Side-chain edits in a minibinder against a protein-tyrosine-phosphatase

The target is a protein-tyrosine-phosphatase from Pseudomonadota.

Target sequence: MSTYSILLVCTDNLCRSPTAEEVLRQKAIQHGLTDQVRVASAATHDFNTGEPVDFHAQKHAMRRGYDLSGLRARLLHADDFERFDLILAMEESNLLLLRLSCPQKYHDKLHYFTQYCSDPASQDVPDPFYGQPQDFEHVLDVIEDGCEGVLIAVNEEIDHDD

Starting binder sequence: MTNADFMEMKYQELKAEFPNFPESEIKEFIREFLEMLKRKGISEPPRFQAIAAEFVYGKALAIRLNIAEQ

Predicted complex (target, then binder):
């Protein structure tokens, strides 16, 4: 049984991408894909390497049953482009930097996270970091929607290969 | 400082750090970034320059990662 690996990428790995990592992991469990899907997250920048997830992001996620307390920010590594099957950028600036660092042969792995959302208002997942509580709730809504779309697409890939 | 002067300064910093990396690729990357900010309507110097500084820093990291893949 092969494992399908998904990497979520944002600038700091403090709010959007670690939230998406845990939401996707929990939704994969709910869909019976625990042994078939592997999820991680990373940053394009090294400003916060080793830091825990933003406290407000943790608080809002926990209220929905997502525990982010064990996650730590990490920088992209050269090996990530080979190791992951799908690499999802939270915003346009993240995708531009990924395209620069990624070997050309892996560029078809790079996509916007919001391409998996059912009705995205924007190409970007908004950054709630300086926002109000409703901004964190809005980002969670976008992330839950996109993660469901990711799993539908991944399930088709796994079924096709099986 | 104007946005143009700021971007020229950042371009020169990248050239100095990566003298063997193709100059044309640095220019193309900056062009793509500027087009992105134009589409987003970001032109006020403090906001433009803060975003540009962060992005250029990330570009330096990405170039180092690209070189390591060789």
């Amino acid at each position: 049984m092969s494992t399908y690996s998904i990497l979520l990428v944002c600038t700091d790995n403090l709010c959007r991408s670690p939230t998406a990592e845990e939401v996707l992991r929990q939704k994969a469990i709910q869909h019976g894909l625990t042994d078939q899907v592997r999820v991680a997250s990373a940053a394009t920048h090294d400003f916060n390497t080793g830091e825990p997830v933003d406290f407000h992001a943790q608080k809002h996620a926990m209220r929905r049953g997502y525990d982010l307390s064990g996650l730590r920010a990490r920088l992209l590594h050269a090996d990530d482009f080979e190791r992951f099957d799908l690499i999802l950028a939270m915003e346009e600036s993240n995708l531009l930097l990924l395209r620069l660092s990624c070997p050309q042969k892996y560029h078809d792995k790079l996509h916007y996270f919001t391409q998996y959302c059912s009705d995205p208002a924007s190409q970007d997942v908004p950054d709630p970091f300086y926002g109000q509580p409703q901004d964190f709730e809005h980002v969670l809504d976008v992330i839950e929607d996109g993660c469901e779309g990711v799993l539908i697409a991944v399930n088709e890939e796994i079924d096709h290969d099986d | 400082m104007t946005n143009a002067d700021f971007m020229e300064m950042k371009y020169q910093e990248l050239k100095a750090e990566f003298p063997n990396f193709p100059e044309s690729e640095i220019k193309e990357f900056i062009r793509e970034f500027l087009e992105m900010l134009k589409r987003k309507g970001i032109s006020e110097p403090p906001r433009f320059q803060a975003i540009a500084a962060e992005f250029v820093y990330g570009k330096a990291l990405a170039i180092r990662l690209n070189i390591a893949e060789q």

All structures and all changes in binding described here are computed predictions, and none has been measured.

Step 1 makes the edit K40Q in helix 2 of the binder, and the predicted effect is strongly negative. Lys40 forms a salt bridge with the target's Asp124 in the starting design. Glutamine is polar but uncharged, and the variant cannot be placed on the target with confidence. This suggests that the charge pair helps anchor helix 2. The starting design remains the running best.

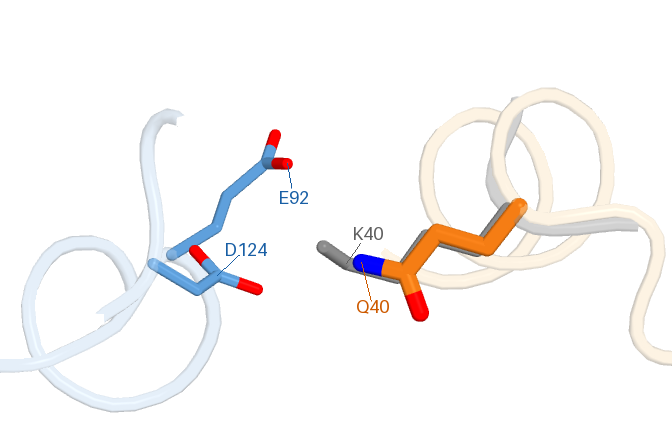
K40Q laid onto the earlier design's pose, with the old side chain in gray, the new one in orange and the target's Glu92 and Asp124 in blue. Only one of the repeated predictions is pictured each time, with dashes for its possible hydrogen bonds; the text goes by what most predictions agree on, which may be fewer bonds.

Step 2, Y57M in helix 3, has a negative predicted effect. The binder's Tyr57 hydrogen-bonds to the target's Asp46 and lies against both that residue and Phe47. Methionine has neither an aromatic ring nor a hydroxyl, so it probably serves this partly polar, partly aromatic patch less well, although the variant gives no reliable pose to inspect. Tyrosine stays.

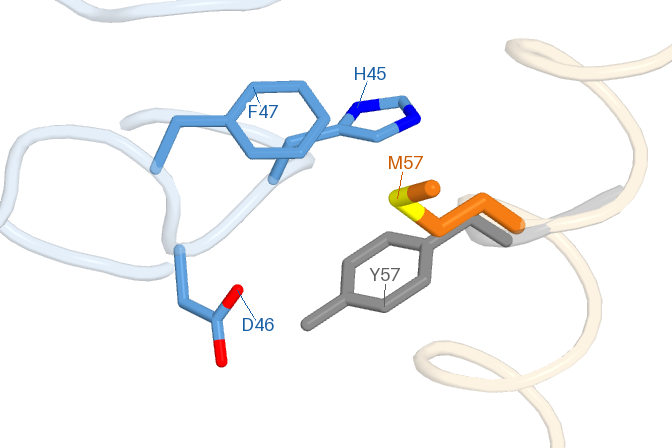
Y57M beside the target's His45, Asp46 and Phe47.

Step 3 introduces E69A near the end of helix 3, with a positive predicted effect. Alanine touches the target's Ala78 and Pro103 as glutamate does, and may suit this nonpolar spot better because it brings no charge. Elsewhere, the binder's Ile63 and Asn66 gain packing against the target's Leu100 and Ser101, respectively. The binder's Glu54 is no longer close to the like-charged target Asp12, while its Gly58 loses a backbone hydrogen bond to target His45. The variant becomes the running best.

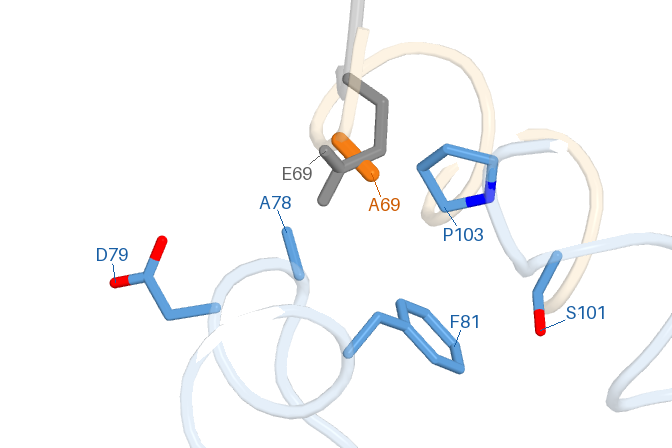
E69A with target residues including Ala78 and Pro103.

In step 4 the edit is L65A, and its predicted effect is negative by a wide margin. From helix 3, Leu65 reaches a patch formed by the target's Leu76, His77, Ala78, Phe81 and Ser101, where alanine keeps no stable contact. The binder's Ala62, Ile63 and Asn66 also lose interactions with target Leu100 or Ser101. A bulky nonpolar group here seems to seat this whole stretch of helix, and the edit is dropped.

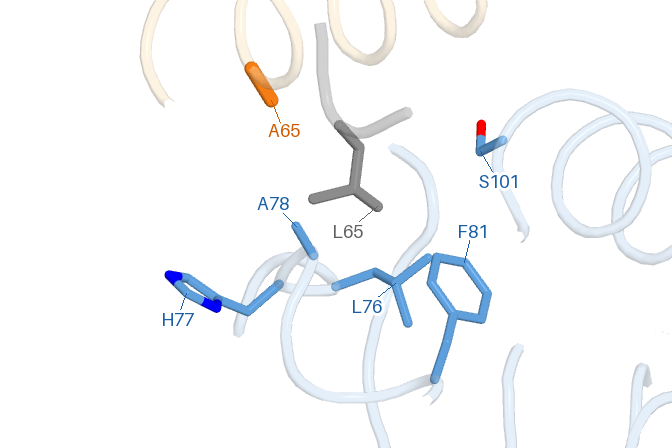
L65A facing the target's Leu76, His77, Ala78, Phe81 and Ser101.

For step 5, F29I+L65I, the predicted effect is strongly positive. In helix 2, Phe29 rests on the target's Leu100, whereas Ile29 rests on its Leu96. In helix 3, Ile65 keeps leucine's contacts with target Leu76, Ala78, Phe81 and Ser101, but not His77. The binder's Leu61 also gains contact with target Asp46. The branched side chains may fit these largely nonpolar surfaces more snugly, but neither edit can be credited alone. Both are carried forward.

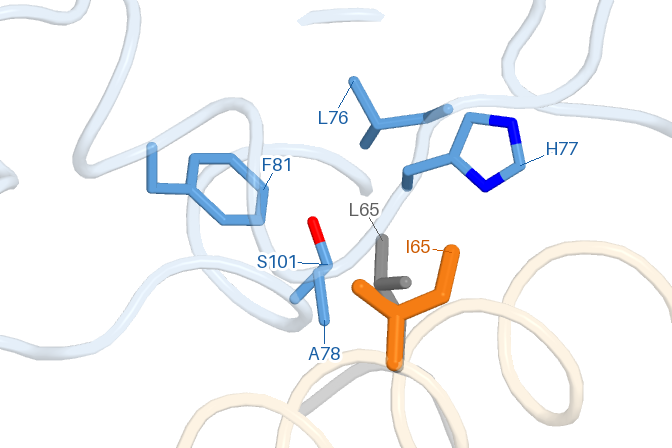
L65I among the target's Leu76, His77, Ala78, Phe81 and Ser101.

Step 6 applies E54K+Y57R to helix 3, and the predicted effect is negative. Lys54 keeps the backbone hydrogen bond to the target's His45, packs against its Thr11, His45 and Phe47, and forms a salt bridge with its Asp12. Arg57 replaces tyrosine's hydrogen bond to target Asp46 with a salt bridge. These apparently favorable contacts do not explain the result. Losing the tyrosine ring, or stripping water from the new charges, may cost more than the bridges return. Neither edit is kept.

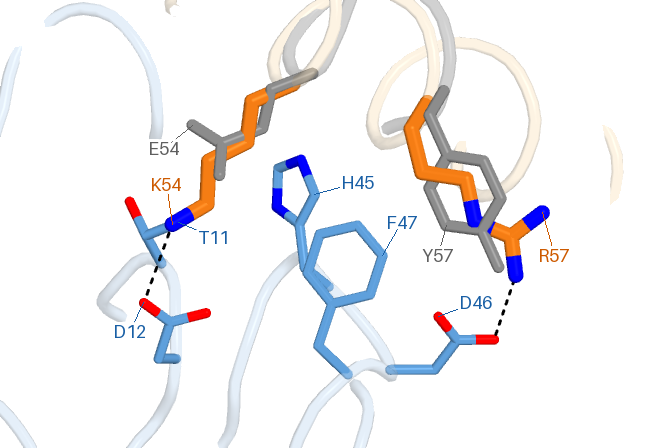
E54K+Y57R with the target's Thr11, Asp12, His45, Asp46 and Phe47.

R39S, in step 7, has a large negative predicted effect. Arg39 extends from helix 2 to form a salt bridge with the target's Glu92, while the short, neutral serine makes no lasting contact. As with neighboring Lys40, a long positive side chain appears to be needed to reach the acidic partner, and arginine is retained.

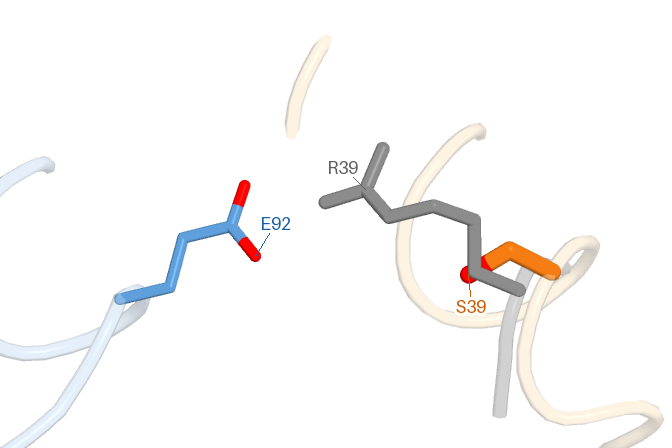
R39S opposite the target's Glu92.

Step 8 tests E54N, for which the predicted effect is about neutral. Asparagine preserves the backbone hydrogen bond between this helix 3 position and the target's His45. Removing the negative charge makes little difference, which suggests that the glutamate's carboxylate contributes little on balance. The running best keeps Glu54.

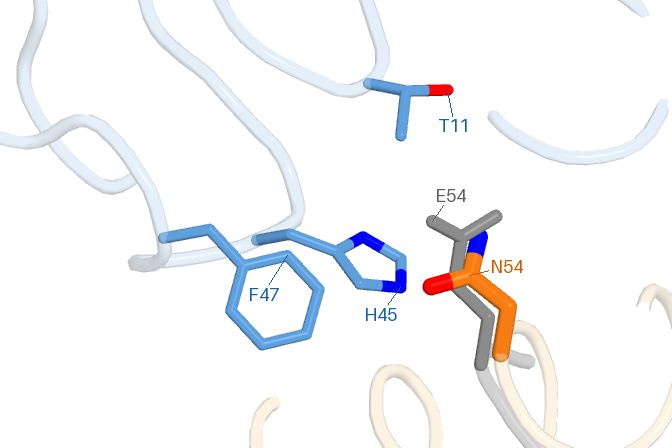
E54N near the target's Thr11, His45 and Phe47.

With L61S in step 9, the predicted effect is strongly negative. Leu61, on helix 3, lies against the target's His45 and Asp46, whereas serine only grazes its Thr44. Even polar residues offer ring faces and carbon atoms for packing, and serine is probably too small to cover them. The edit is discarded.

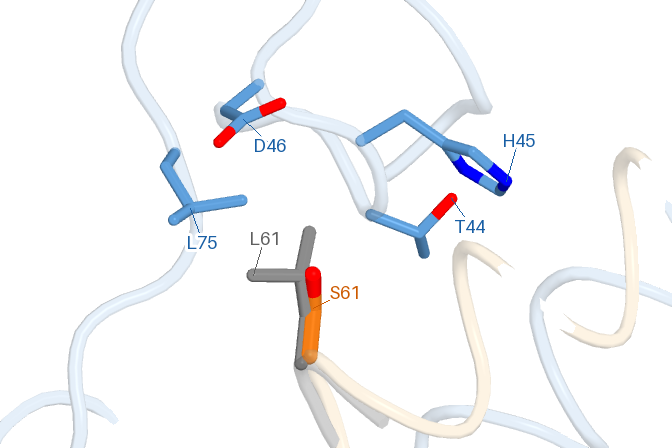
L61S alongside the target's Thr44, His45, Asp46 and Leu75.

Step 10 makes G58W+N66F in helix 3, giving a large negative predicted effect. Gly58 only brushes the target's Thr44, His45 and Leu97, but the gap may be too narrow for tryptophan. Asn66 hydrogen-bonds to the backbone of target Leu100, which a phenylalanine side chain cannot do. The variant has no dependable pose, and either edit or both could be responsible. The running best is unchanged.

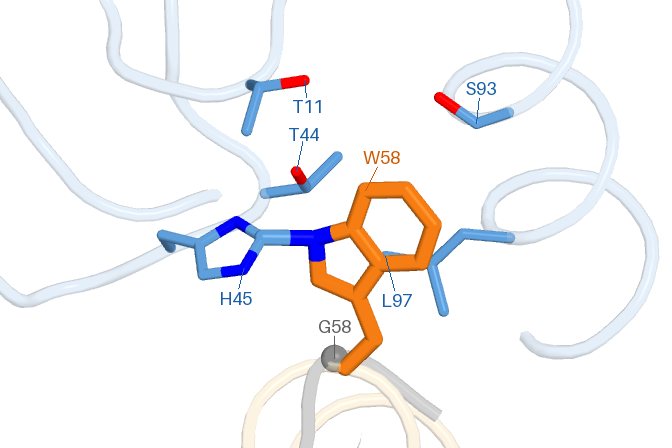
G58W with target residues including Thr44, His45 and Leu97.

In step 11, M36F+Y57K, the predicted effect is sharply negative. Met36 in helix 2 lies against the target's Glu92 and Ser93, where a rigid ring may fit less easily than a flexible chain. Lysine at binder position 57 gives up the ring that meets target Asp46 and Phe47. No trustworthy placement emerges to separate these possibilities, and both edits are dropped.

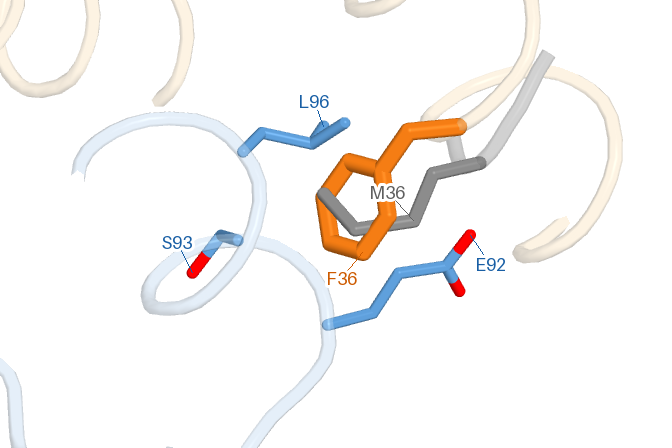
M36F next to the target's Glu92, Ser93 and Leu96.

Step 12 introduces F55P+A69E, whose predicted effect is strongly negative. Phe55 covers the target's Ser93, Leu96 and Leu97. Proline removes that aromatic surface and, lacking a backbone amide hydrogen, may distort helix 3. A69E restores the glutamate that fared less well beside target Ala78 and Pro103 in step 3. Both plausibly contribute, though the variant's pose is too uncertain to tell, and neither is kept.

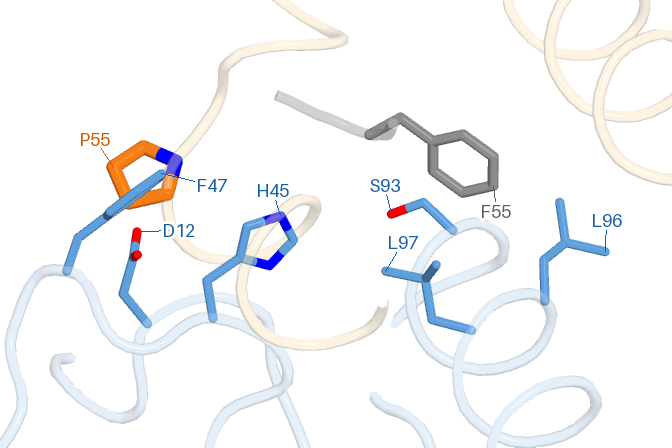
F55P laid onto the earlier design's pose, with target residues including Ser93, Leu96 and Leu97.

Step 13 reverses charges in helix 2 with E25R+E32R, and the predicted effect is large and negative. In the running best, Glu25 skims the target's Leu100, while Glu32 touches its Leu96 and forms a salt bridge with its Arg99. The variant docks differently. Arg25 forms a salt bridge with the target's Asp54 and a hydrogen bond to the backbone of its Phe129, and Arg32 lies against target Leu14 and Glu51. Repulsion between binder Arg32 and target Arg99 could disfavor the original pose, but that edit is not tested alone. Both glutamates stay.

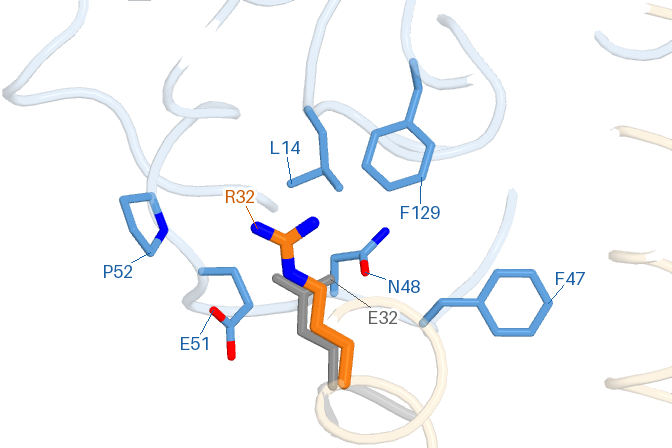
E32R with the old binder laid onto the new pose, near target residues including Leu14, Glu51 and Phe129.

Y57H follows in step 14, with a negative predicted effect. Histidine still hydrogen-bonds to the target's Asp46 and touches its Phe47, but no longer packs against Asp46. The binder's Leu61 gains contact with target Leu75. Taken with step 2, the result suggests that this site favors a larger ring together with a hydrogen-bonding group, so Tyr57 remains.

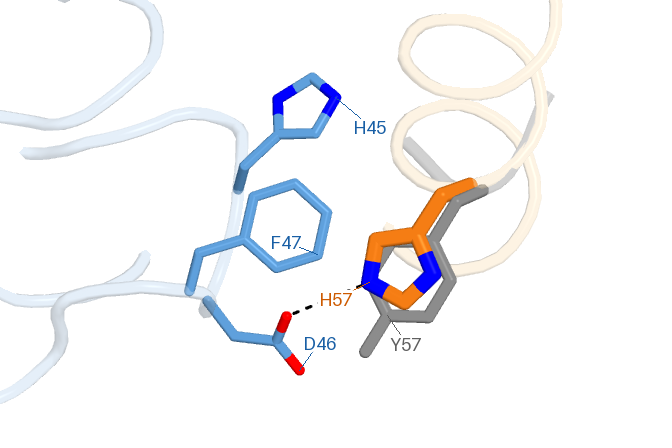
Y57H against the target's His45, Asp46 and Phe47.

Step 15 makes N66D, and the predicted effect is strongly negative. Aspartate still touches the target's Ser101 but loses the hydrogen bond to the backbone of its Leu100, and the binder's Ala69 loses contact with target Ala78. The two side chains are nearly the same shape, but only asparagine can donate a hydrogen bond to a backbone carbonyl. That difference probably explains the loss, and the edit is not kept.

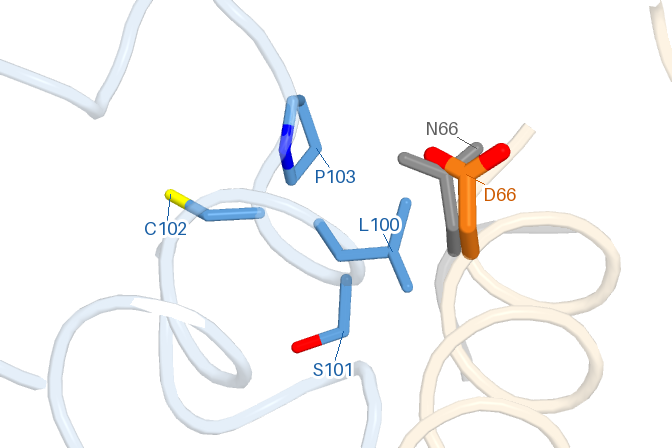
N66D beside the target's Leu100, Ser101, Cys102 and Pro103.

For A69Y in step 16, the predicted effect is negative. Tyrosine keeps the contacts with the target's Ala78 and Pro103, reaches its Lys105 and Tyr106, and hydrogen-bonds to the latter. The added contacts do not account for the outcome. Since alanine also fares better than glutamate, a small side chain may simply sit more easily at this end of helix 3. Ala69 stays.

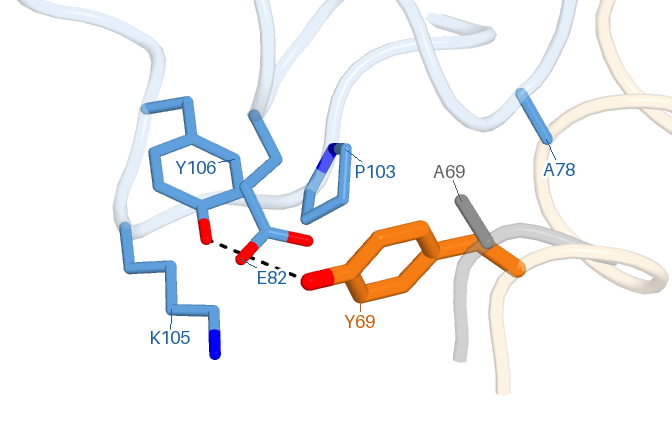
A69Y with the target's Ala78, Glu82, Pro103, Lys105 and Tyr106.

Step 17, K59M in helix 3, has a large positive predicted effect. Lys59 touches the target's Leu100, whereas methionine lies against both Leu97 and Leu100. It offers similar reach without a charge, which likely suits this leucine-rich surface. The binder's Ile29 also gains contact with target Arg99 and Leu100, although its Glu54 again comes close to the like-charged target Asp12. The edit is carried forward.

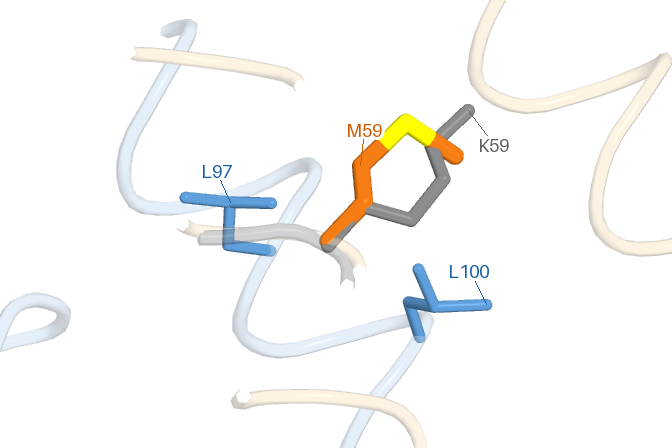
K59M beside the target's Leu97 and Leu100.

The best design overall carries F29I+K59M+L65I+E69A, and the combined predicted effect relative to the start is strongly positive. Its interface is modelled with confidence.

Final binder sequence: MTNADFMEMKYQELKAEFPNFPESEIKEIIREFLEMLKRKGISEPPRFQAIAAEFVYGMALAIRINIAAQ

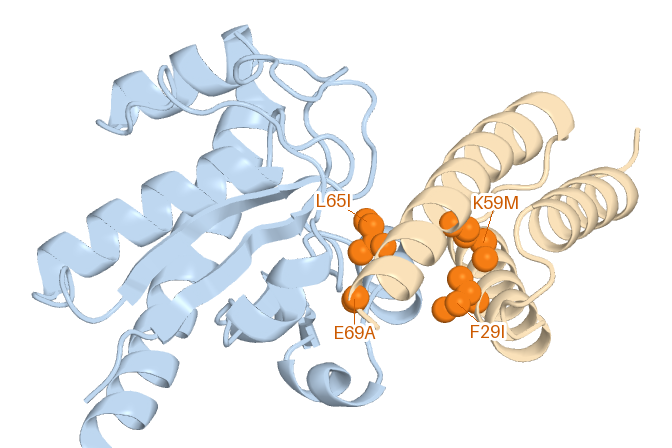
The whole final complex, with the target in pale blue, the binder in pale orange and side chains that differ from the start as orange spheres.

The predictions favor a binder that covers the target's Leu96, Leu97 and Leu100 with nonpolar side chains, here Ile29, Phe55, Met59 and Ile63, with the clearest evidence for methionine at 59. They also favor a bulky aliphatic residue at binder position 65 against target Leu76, Ala78 and Ser101, and a small, uncharged one at 69. The target's His45, Asp46 and Phe47 are best met, among the variants tried, by leucine at 61 and tyrosine at 57.

Around this packing, the predictions favor specific polar partners: binder Arg39 and Lys40 for target Glu92 and Asp124, a hydrogen-bond donor such as Asn66 for the backbone of target Leu100, and probably Glu32 for target Arg99. Binder position 54 accepts glutamate or asparagine. The changes to avoid are shrinking 61 or 65, removing the positive charge at 39 or 40, replacing Tyr57, placing an acid at 66 and enlarging 69. Paired edits also caution, less firmly, against bulk at 58, a ring at 36, proline at 55 and charge reversal at 25 and 32. Extra contacts alone do not ensure better predicted binding.